The target is a bacterial protein-glutamate methylesterase.

Target sequence: MSKIRVLSVDDSALMRQIMTEIINSHSDMEMVATAPDPLVARDLIKKFNPDVLTLDVEMPRMDGLDFLEKLMRLRPMPVVMSPR

Starting binder: MLSPAFARAQRAVIRRAVAEARGEPVEPGAPELVRRLSAPESAEVFEVAEDGIRFRFAVFLPRRRRR

In silico complex, binder last:
């Protein structure tokens, strides 16, 4: 059984650390990378090829929607919006 | 601080989202789909109850007619 490979995008370093602890606290998933913004996220997605992405709901709506649109066209994958 | 209930809810929604994307069976007790949104991007809203708290997560799934 393979682990679910997670990548999280959040502009808060504290939140990225907290999400890493949440994801890594259970054996069925792992945090393969975290990113502070969509530009870094695009590079890390190419590098790590995660199974699922989590996004912070408080990211700028237009920038987040543009990123999401391109991701879903070019590299379709599930995206979970993390509430605050 | 994020609560243990939130941590469990977050993990449960991640499991559901990946299962949906892979076309796999949804396990008993998985988060419940409570709403679908169609614009500007399609999203499904899942609800998870943990420790008496109801968490709602919007999830965007890769959607094609045949998957």
């Amino acid at each position: 059984m393979s682990k679910i490979r997670v990548l999280s995008v959040d502009d808060s370093a504290l939140m990225r650390q907290i999400m890493t602890e949440i994801i890594n606290s259970h054996s069925d998933m792992e945090m393969v990378a975290t990113a502070p913004d969509p530009l870094v996220a695009r590079d890390l997605i190419k590098k790590f090829n995660p199974d699922v992405l989590t996004l912070d709901v408080e990211m700028p709506r237009m920038d987040g929607l543009d990123f999401l649109e391109k991701l879903m066209r070019l590299r379709p994958m599930p995206v979970v919006m993390s509430p605050r | 601080m994020l609560s243990p209930a939130f941590a469990r809810a977050q993990r449960a929604v991640i499991r559901r989202a990946v299962a949906e994307a892979r076309g796999e069976p949804v396990e008993p007790g998985a988060p419940e789909l409570v709403r679908r949104l169609s614009a500007p991007e399609s999203a499904e809203v899942f609800e998870v109850a943990e420790d008496g708290i109801r968490f709602r997560f919007a999830v965007f799934l890769p959607r094609r007619r045949r998957r």

All structures and binding outcomes here come from a structure prediction model, and none is measured by experiment.

## Candidate 1

F6I + F60R leaves computed binding about the same as in the starting design. In the binder's helix, Phe6 rests against target Ile22 and Pro83, while Ile6 finds no lasting partner. On the binder's third strand, Arg60 loses the contacts of Phe60 with target Leu68 and Met81 but keeps the backbone hydrogen bond to Val79. Neither ring seems essential here. The starting design stays in place.

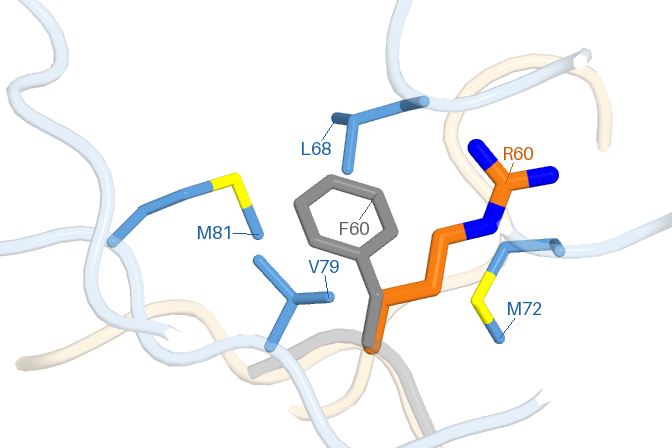
F60R, with the old side chain in gray, the new one in orange, and target Leu68, Met72, Val79 and Met81 in blue. Throughout, dashed lines are the polar contacts of just the one model drawn; the text goes by what most predictions agree on, which may be fewer bonds.

## Candidate 2

With E41W + A58V, the modelled interaction is essentially unchanged. Binder Trp41 keeps the loop's contact with target Leu68 and also reaches Glu69. Binder Val58 meets target Met81 as alanine does, including a backbone hydrogen bond that needs no particular side chain. The added bulk brings no evident benefit, and neither mutation is kept.

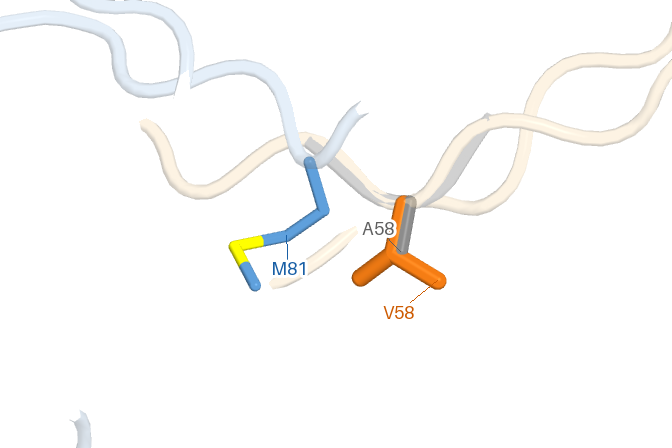
A58V beside target Met81.

## Candidate 3

V18M + V59G lowers computed binding. Binder Met18 still sits against target Ile4 and Val52, and adds Asp51. Gly59 gives up valine's contact with target Val80 and only grazes Met72. The salt bridge from binder Arg22 to target Asp51 disappears, as does the backbone bond from binder Ala58 to target Met81. Methionine may crowd the salt bridge, or glycine may loosen the strand. Both are dropped.

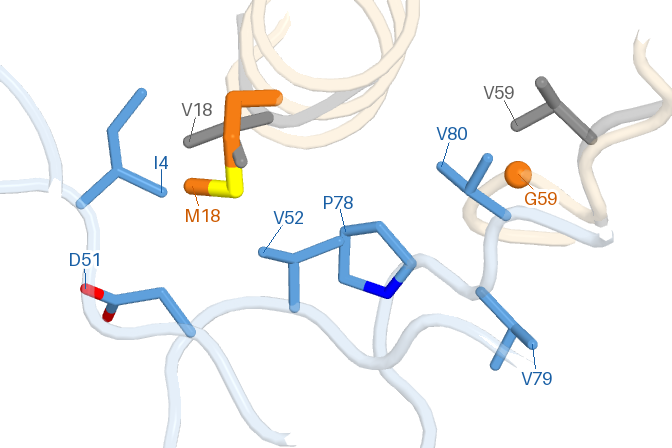
V18M + V59G with target Ile4, Asp51, Val52 and Val80.

## Candidate 4

L2F + F6W makes little difference to computed binding. Binder Phe2 adds target Met15 to the existing contact with Ile18. Binder Trp6 keeps target Ile22, reaches Met19 and hydrogen-bonds to the backbone of Pro83, which a phenylalanine ring cannot do. The extra contacts yield no predicted gain, so the pair is set aside.

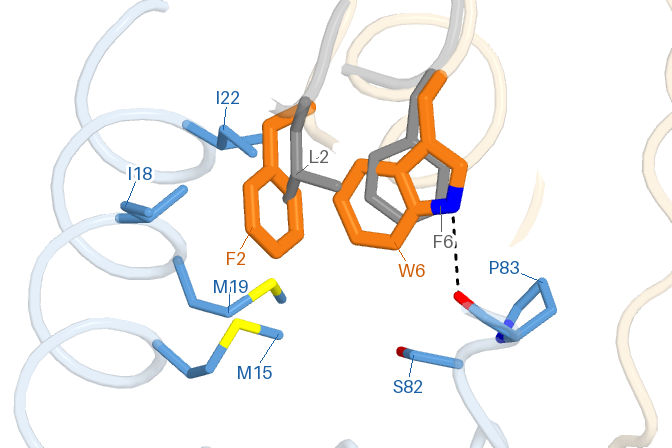
L2F + F6W among target Met15, Ile18, Met19, Ile22 and Pro83.

## Candidate 5

The modelled interaction holds roughly level with R11G + R15Q. Binder Gly11 loses arginine's hydrogen bonds to target Ser25 and the Ile22 backbone. Binder Gln15 replaces the salt bridge to target Asp28 with a hydrogen bond and stays against Met29. New contacts, including a backbone hydrogen bond from binder Ala7 to target His26, may compensate. The start remains the best design so far.

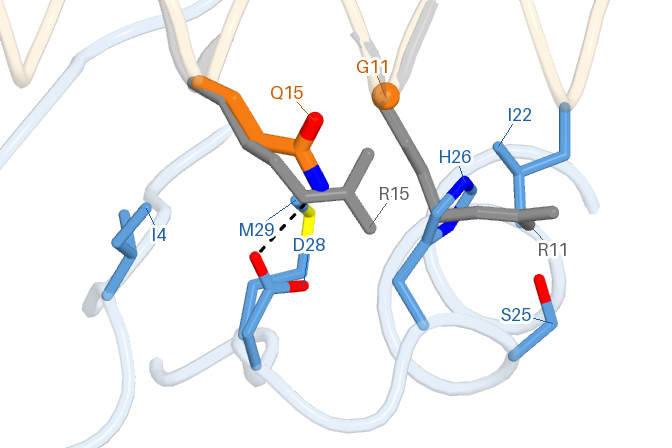
R11G + R15Q near target Ile22, Ser25, His26, Asp28 and Met29.

## Candidate 6

S42N + F60P raises computed binding. Binder Ser42 has no stable partner, whereas Asn42 lies against target Met72, as binder Ala43 now does. Pro60 trades target Leu68 and Met81 for Met72, Pro76 and Met77. Proline has no backbone NH, and this position's hydrogen bond to target Val79 is lost. Along the strand, binder Ala58 leaves target Met81 and binder Phe55 gains target Ser82 and Pro83, suggesting that the strand settles into a better-fitting alignment. Both mutations are carried forward.

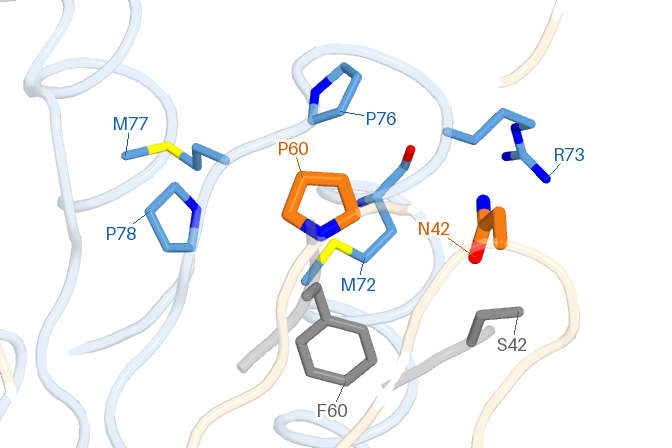
S42N + F60P with target Met72, Pro76 and Met77, the old binder overlaid on the new pose.

## Candidate 7

With E32K + P60F, the modelled interaction gets weaker than in candidate 6. Binder position 32 has no lasting target contact in either form. Phe60 returns to target Leu68, Val79 and Met81, and the strand's earlier contacts reappear while those of binder Ala43 and Phe55 vanish. Since Asn42 is still present, Pro60 probably sets the newer arrangement, although an effect of Lys32 cannot be excluded. Neither mutation is kept.

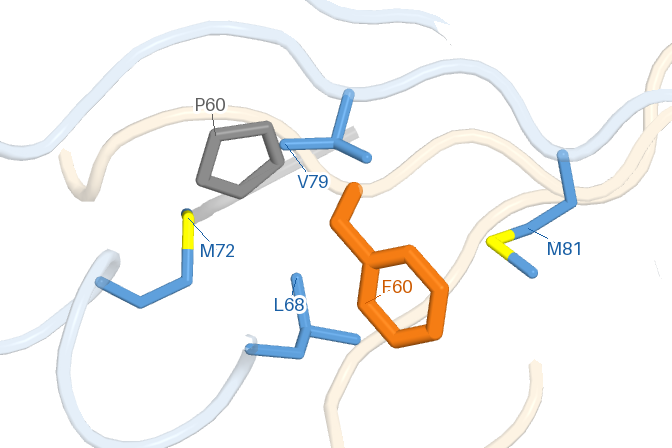
P60F with target Leu68, Met72, Val79 and Met81, the old binder overlaid on the new pose.

## Candidate 8

Computed binding goes down with V18A + F57Y. Binder Val18 spans target Ile4 and Val52, but the shorter alanine reaches only Ile4. Binder Tyr57 lies on target Val80 just as phenylalanine does. Poorer filling of the hydrophobic patch is a plausible cause, though the added hydroxyl may also carry a cost. The pair is discarded.

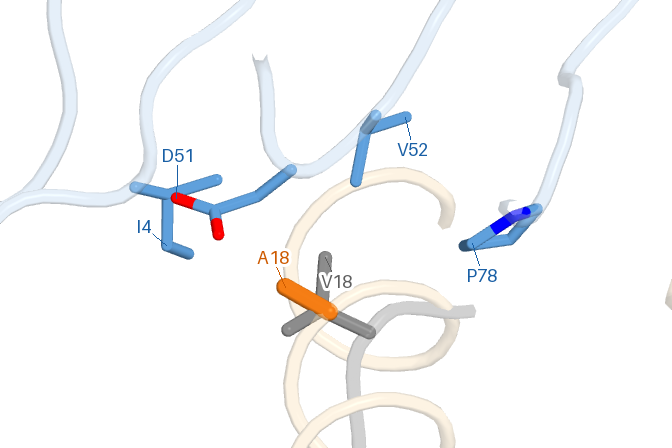
V18A facing target Ile4, Asp51, Val52 and Pro78.

## Candidate 9

R11I + A17W makes the modelled interaction far weaker. The binder can no longer be placed reliably, so its new contacts are unknown. In the best design so far, binder Arg11 hydrogen-bonds to target Ile22, Ser25 and His26, and binder Ala17 just brushes target Pro78 and Val80. Candidate 5 tolerates losing Arg11, which points tentatively to tryptophan's bulk or isoleucine's branched shape. Both are rejected.

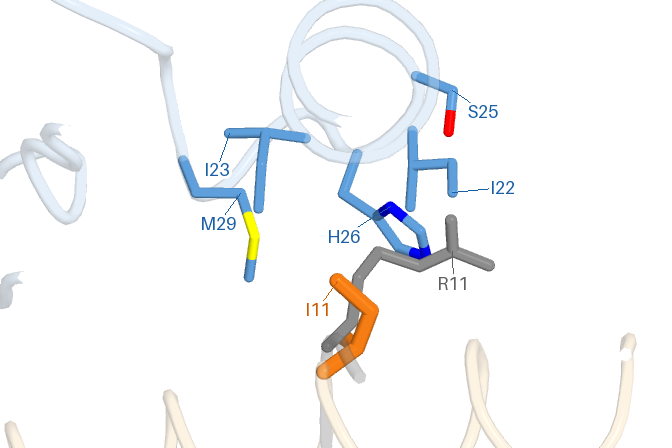
R11I near target Ile22, Ser25, His26 and Met29.

## Candidate 10

F55W + F57S sends computed binding sharply down. Beforehand, binder Phe55 covers target Ser82 and Pro83, and binder Phe57 covers target Val80; afterwards, the model finds no dependable arrangement. Serine may strip needed hydrophobic surface from the strand, and tryptophan may fit poorly. Candidate 6 stays in place.

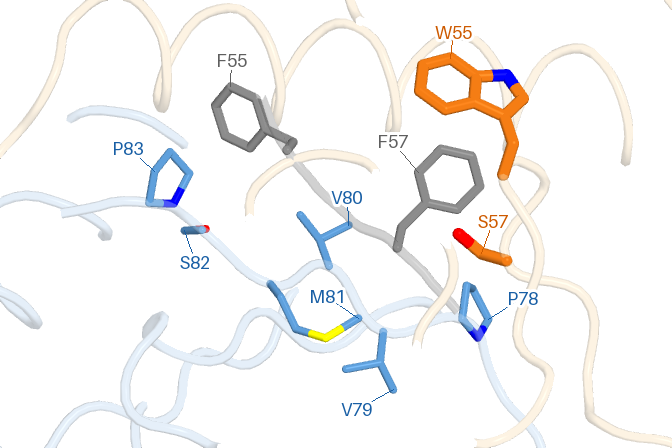
F55W + F57S superimposed on the earlier design's pose, with target Val80, Ser82 and Pro83.

## Candidate 11

A large drop in computed binding follows R15Y + R22N. The mutations remove the binder arginines that form salt bridges with target Asp28 and Asp51, respectively, and the resulting complex is too uncertain to read. Glutamine is tolerated at position 15 in candidate 5, so the cause may be tyrosine's shape, the loss of Arg22, or losing both charges together. Neither is retained.

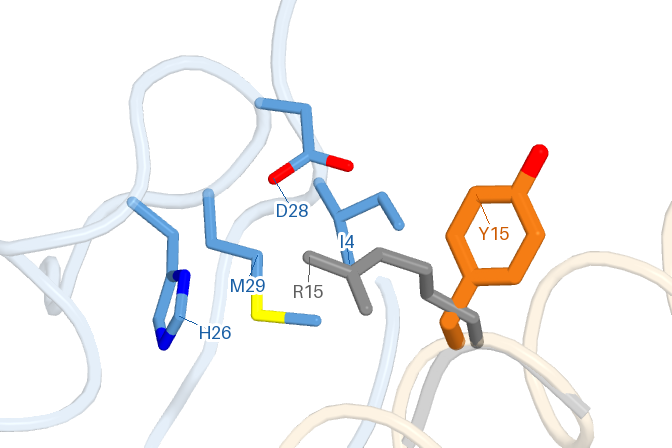
R15Y near target Ile4, His26, Asp28 and Met29.

## Candidate 12

With F6L + V13I, the modelled interaction gets much weaker. Binder Leu6 loses target Ile22 and Pro83, while binder Ile13 stays on target Val80. The hydrogen bond from binder Gln10 to target Ser82 also goes. Candidate 1 loses the same position 6 contacts without a penalty, so that loss alone does not explain the drop; crowding by the larger Ile13 is one possibility. Both mutations are dropped.

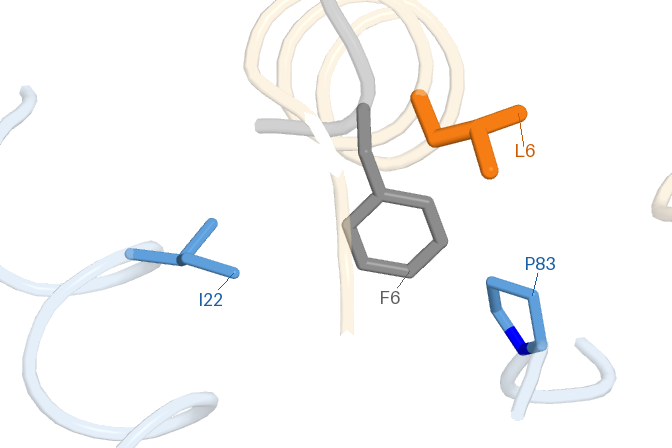
F6L beside target Ile22 and Pro83.

## Candidate 13

Q10H + F57R cuts computed binding severely. Binder Gln10 originally meets target Met19 and Ser82, and binder Phe57 meets target Val80, but the variant has no trustworthy placement to compare. A charge beside the nonpolar Val80 could be costly, and histidine may contribute too. The pair is set aside.

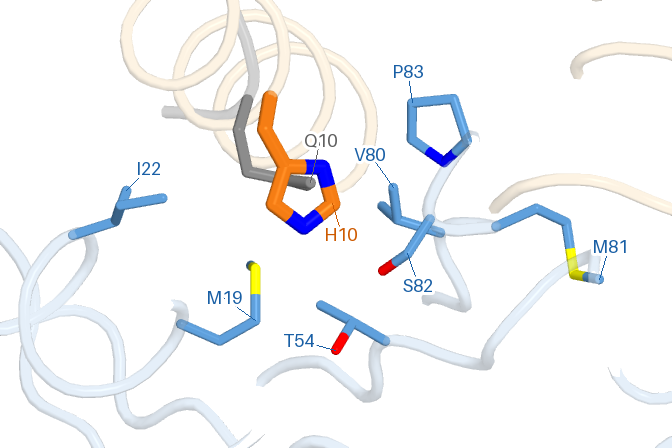
Q10H among target Met19, Ile22, Thr54, Val80 and Ser82.

## Candidate 14

For M1R + F57K, the modelled interaction is far weaker. Again the binder's position is unresolved. Binder Met1 has no persistent target contact in the best design so far, so suspicion falls on replacing the ring next to target Val80 with lysine. Serine, arginine and lysine at binder position 57 all accompany large losses, though none is tested alone. Candidate 6 is retained.

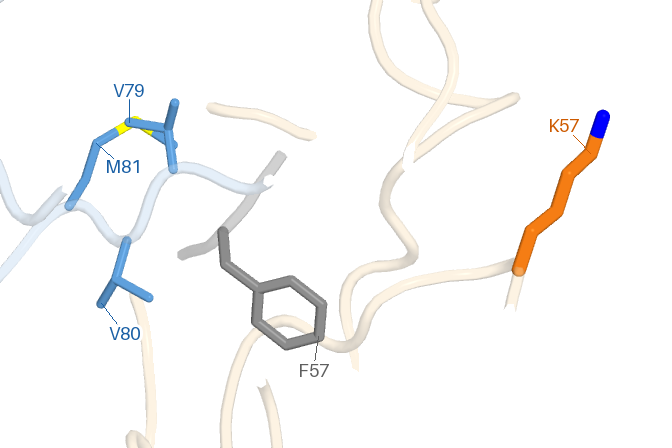
F57K superimposed on the earlier design's pose, with target Val79, Val80 and Met81.

## Candidate 15

With Q10L + E41P, computed binding goes up. Binder Leu10 keeps the contact with target Met19 and gives up the hydrogen bond to Ser82, which therefore seems dispensable. Leucine favors helices and may suit the nonpolar methionine better than an amide does. Binder Pro41 only skims target Glu69, where Glu41 by now has no stable contact, but it could stiffen the loop. Binder Arg56 also gains target Met59. Credit cannot be divided, and both mutations are carried forward.

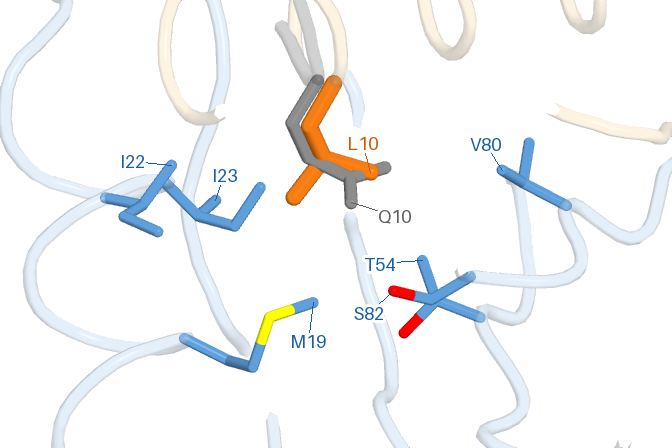
Q10L among target Met19, Ile22, Ile23, Val80 and Ser82.

## Candidate 16

A21N + R36P weakens the modelled interaction relative to candidate 15. Binder Asn21 still meets target Pro78, and binder position 36 stays off the interface. Binder Arg11 exchanges its hydrogen bonds to target Ile22, Ser25 and His26 for a salt bridge with Asp28. A polar amide may suit the Pro78 ring less than alanine does, or Pro36 may disturb the binder's first strand; the contacts do not settle this. Neither is kept.

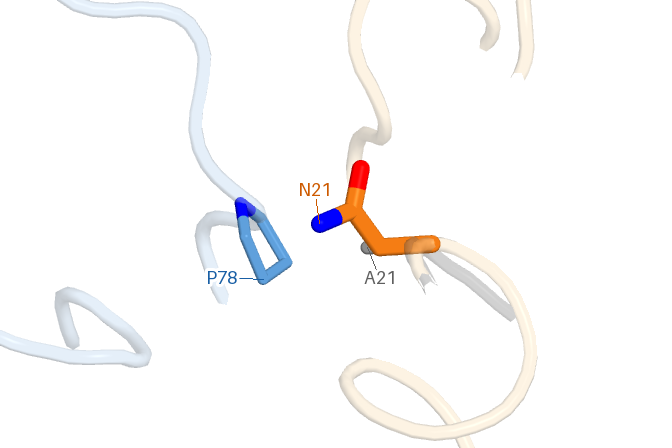
A21N beside target Pro78.

## Candidate 17

L2P + F57M strengthens the modelled interaction. Binder Pro2 keeps target Ile18 but loses Met15, and binder Met57 leaves target Val80 for faint contact with Val79 and Met81. The gains appear elsewhere: binder Phe6 reaches target Ser82, binder Ile53 reaches target Pro83, and binder Arg56 moves from target Met59 to target Val57. Flexible, nonpolar methionine may let the strand settle, though its effect is not separated from proline's. Both join the best design so far.

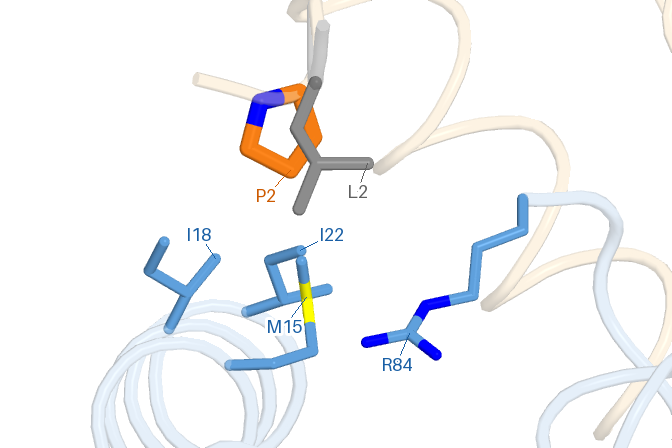
L2P near target Met15, Ile18, Ile22 and Arg84.

## Candidate 18

After N42K + A43I, computed binding falls steeply. Binder Asn42 lies against target Glu69 and Met72 and hydrogen-bonds to the Glu69 backbone; Lys42 holds none of this, despite a charge that complements glutamate. Binder Ile43 extends beyond target Met72 to Leu68 and Val79, but the binder shifts, and its Pro40 and Ile53 lose their contacts. The loop appears to need compact residues to sit closely. The pair is rejected.

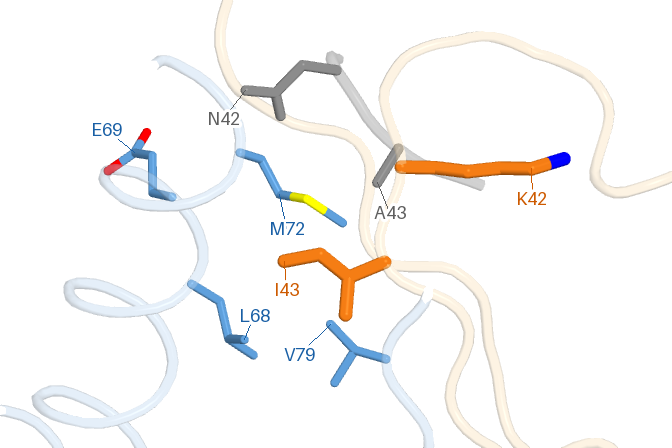
N42K + A43I with target Leu68, Glu69, Met72 and Val79, the old binder overlaid on the new pose.

## Candidate 19

L10I + R15K leaves the modelled interaction about as strong as before. Binder Ile10 keeps target Met19, and binder Lys15 preserves both the salt bridge to target Asp28 and the contact with Met29, while nearby binder Arg11 rearranges. Each swap conserves the side chain's chemistry, which probably explains the tolerance. Neither is adopted.

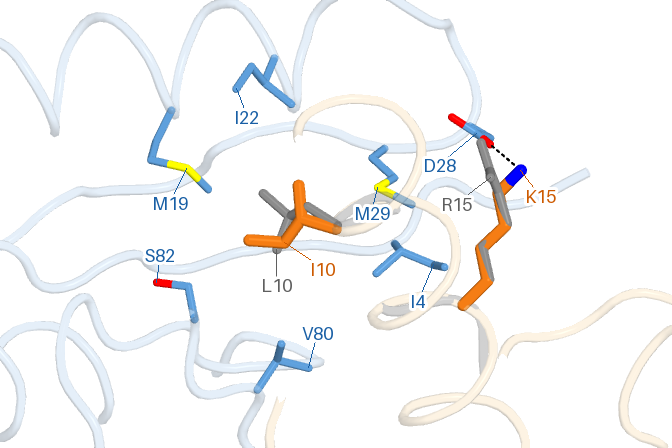
L10I + R15K with target Met19, Ile22, Asp28 and Met29.

## The final design

Candidate 17 is the best overall, with computed binding far above the start and a confidently predicted interface. It carries L2P + Q10L + E41P + S42N + F57M + F60P.

Final binder: MPSPAFARALRAVIRRAVAEARGEPVEPGAPELVRRLSAPPNAEVFEVAEDGIRFRMAVPLPRRRRR

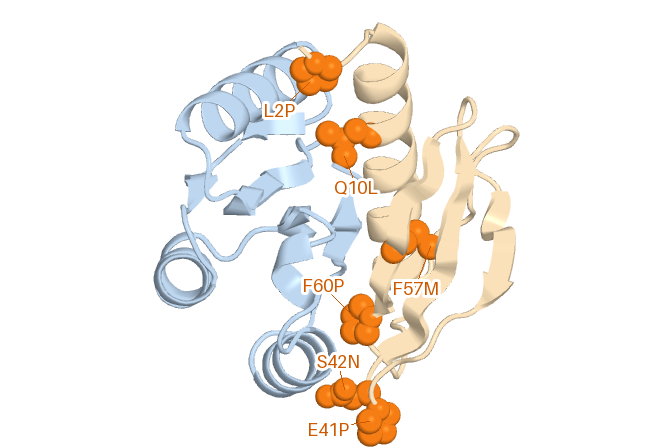
The whole final complex, with the target in pale blue, the binder in pale orange and side chains that differ from the start as orange spheres.

## What this target wants

The predictions favor a binder helix with a closely fitted nonpolar face. Binder Phe6 and Ala7 meet target Ile22, and leucine or isoleucine at position 10 meets target Met19. Binder Val13, Ile14 and Ala21 cover target Val80, Thr54 and Pro78, respectively, while binder Val18 spans target Ile4 and Val52. Positive side chains at binder positions 15 and 22 pair with target Asp28 and Asp51, although position 15 also tolerates glutamine.

On the third strand, the favored arrangement has backbone hydrogen bonds from binder Arg56 and Ala58 to target Met81 and Val79. Binder Phe55 lies over target Ser82 and Pro83, position 57 stays nonpolar, and binder Pro60 nestles among target Met72, Pro76, Met77 and Pro78. Compact binder residues Pro40, Asn42 and Ala43 fit against the target helix bearing Leu68, Glu69 and Met72.

Because the mutations come in pairs, the warnings are inferences. The predictions disfavor charged or small polar residues at binder position 57, glycine at 59, reverting Pro60 to phenylalanine, resizing Val18, and removing both of the helix's salt bridges. Added bulk at positions 13, 17, 21, 42 and 43 also accompanies weaker computed binding. A larger side chain that touches more of the target is no assurance of a predicted gain.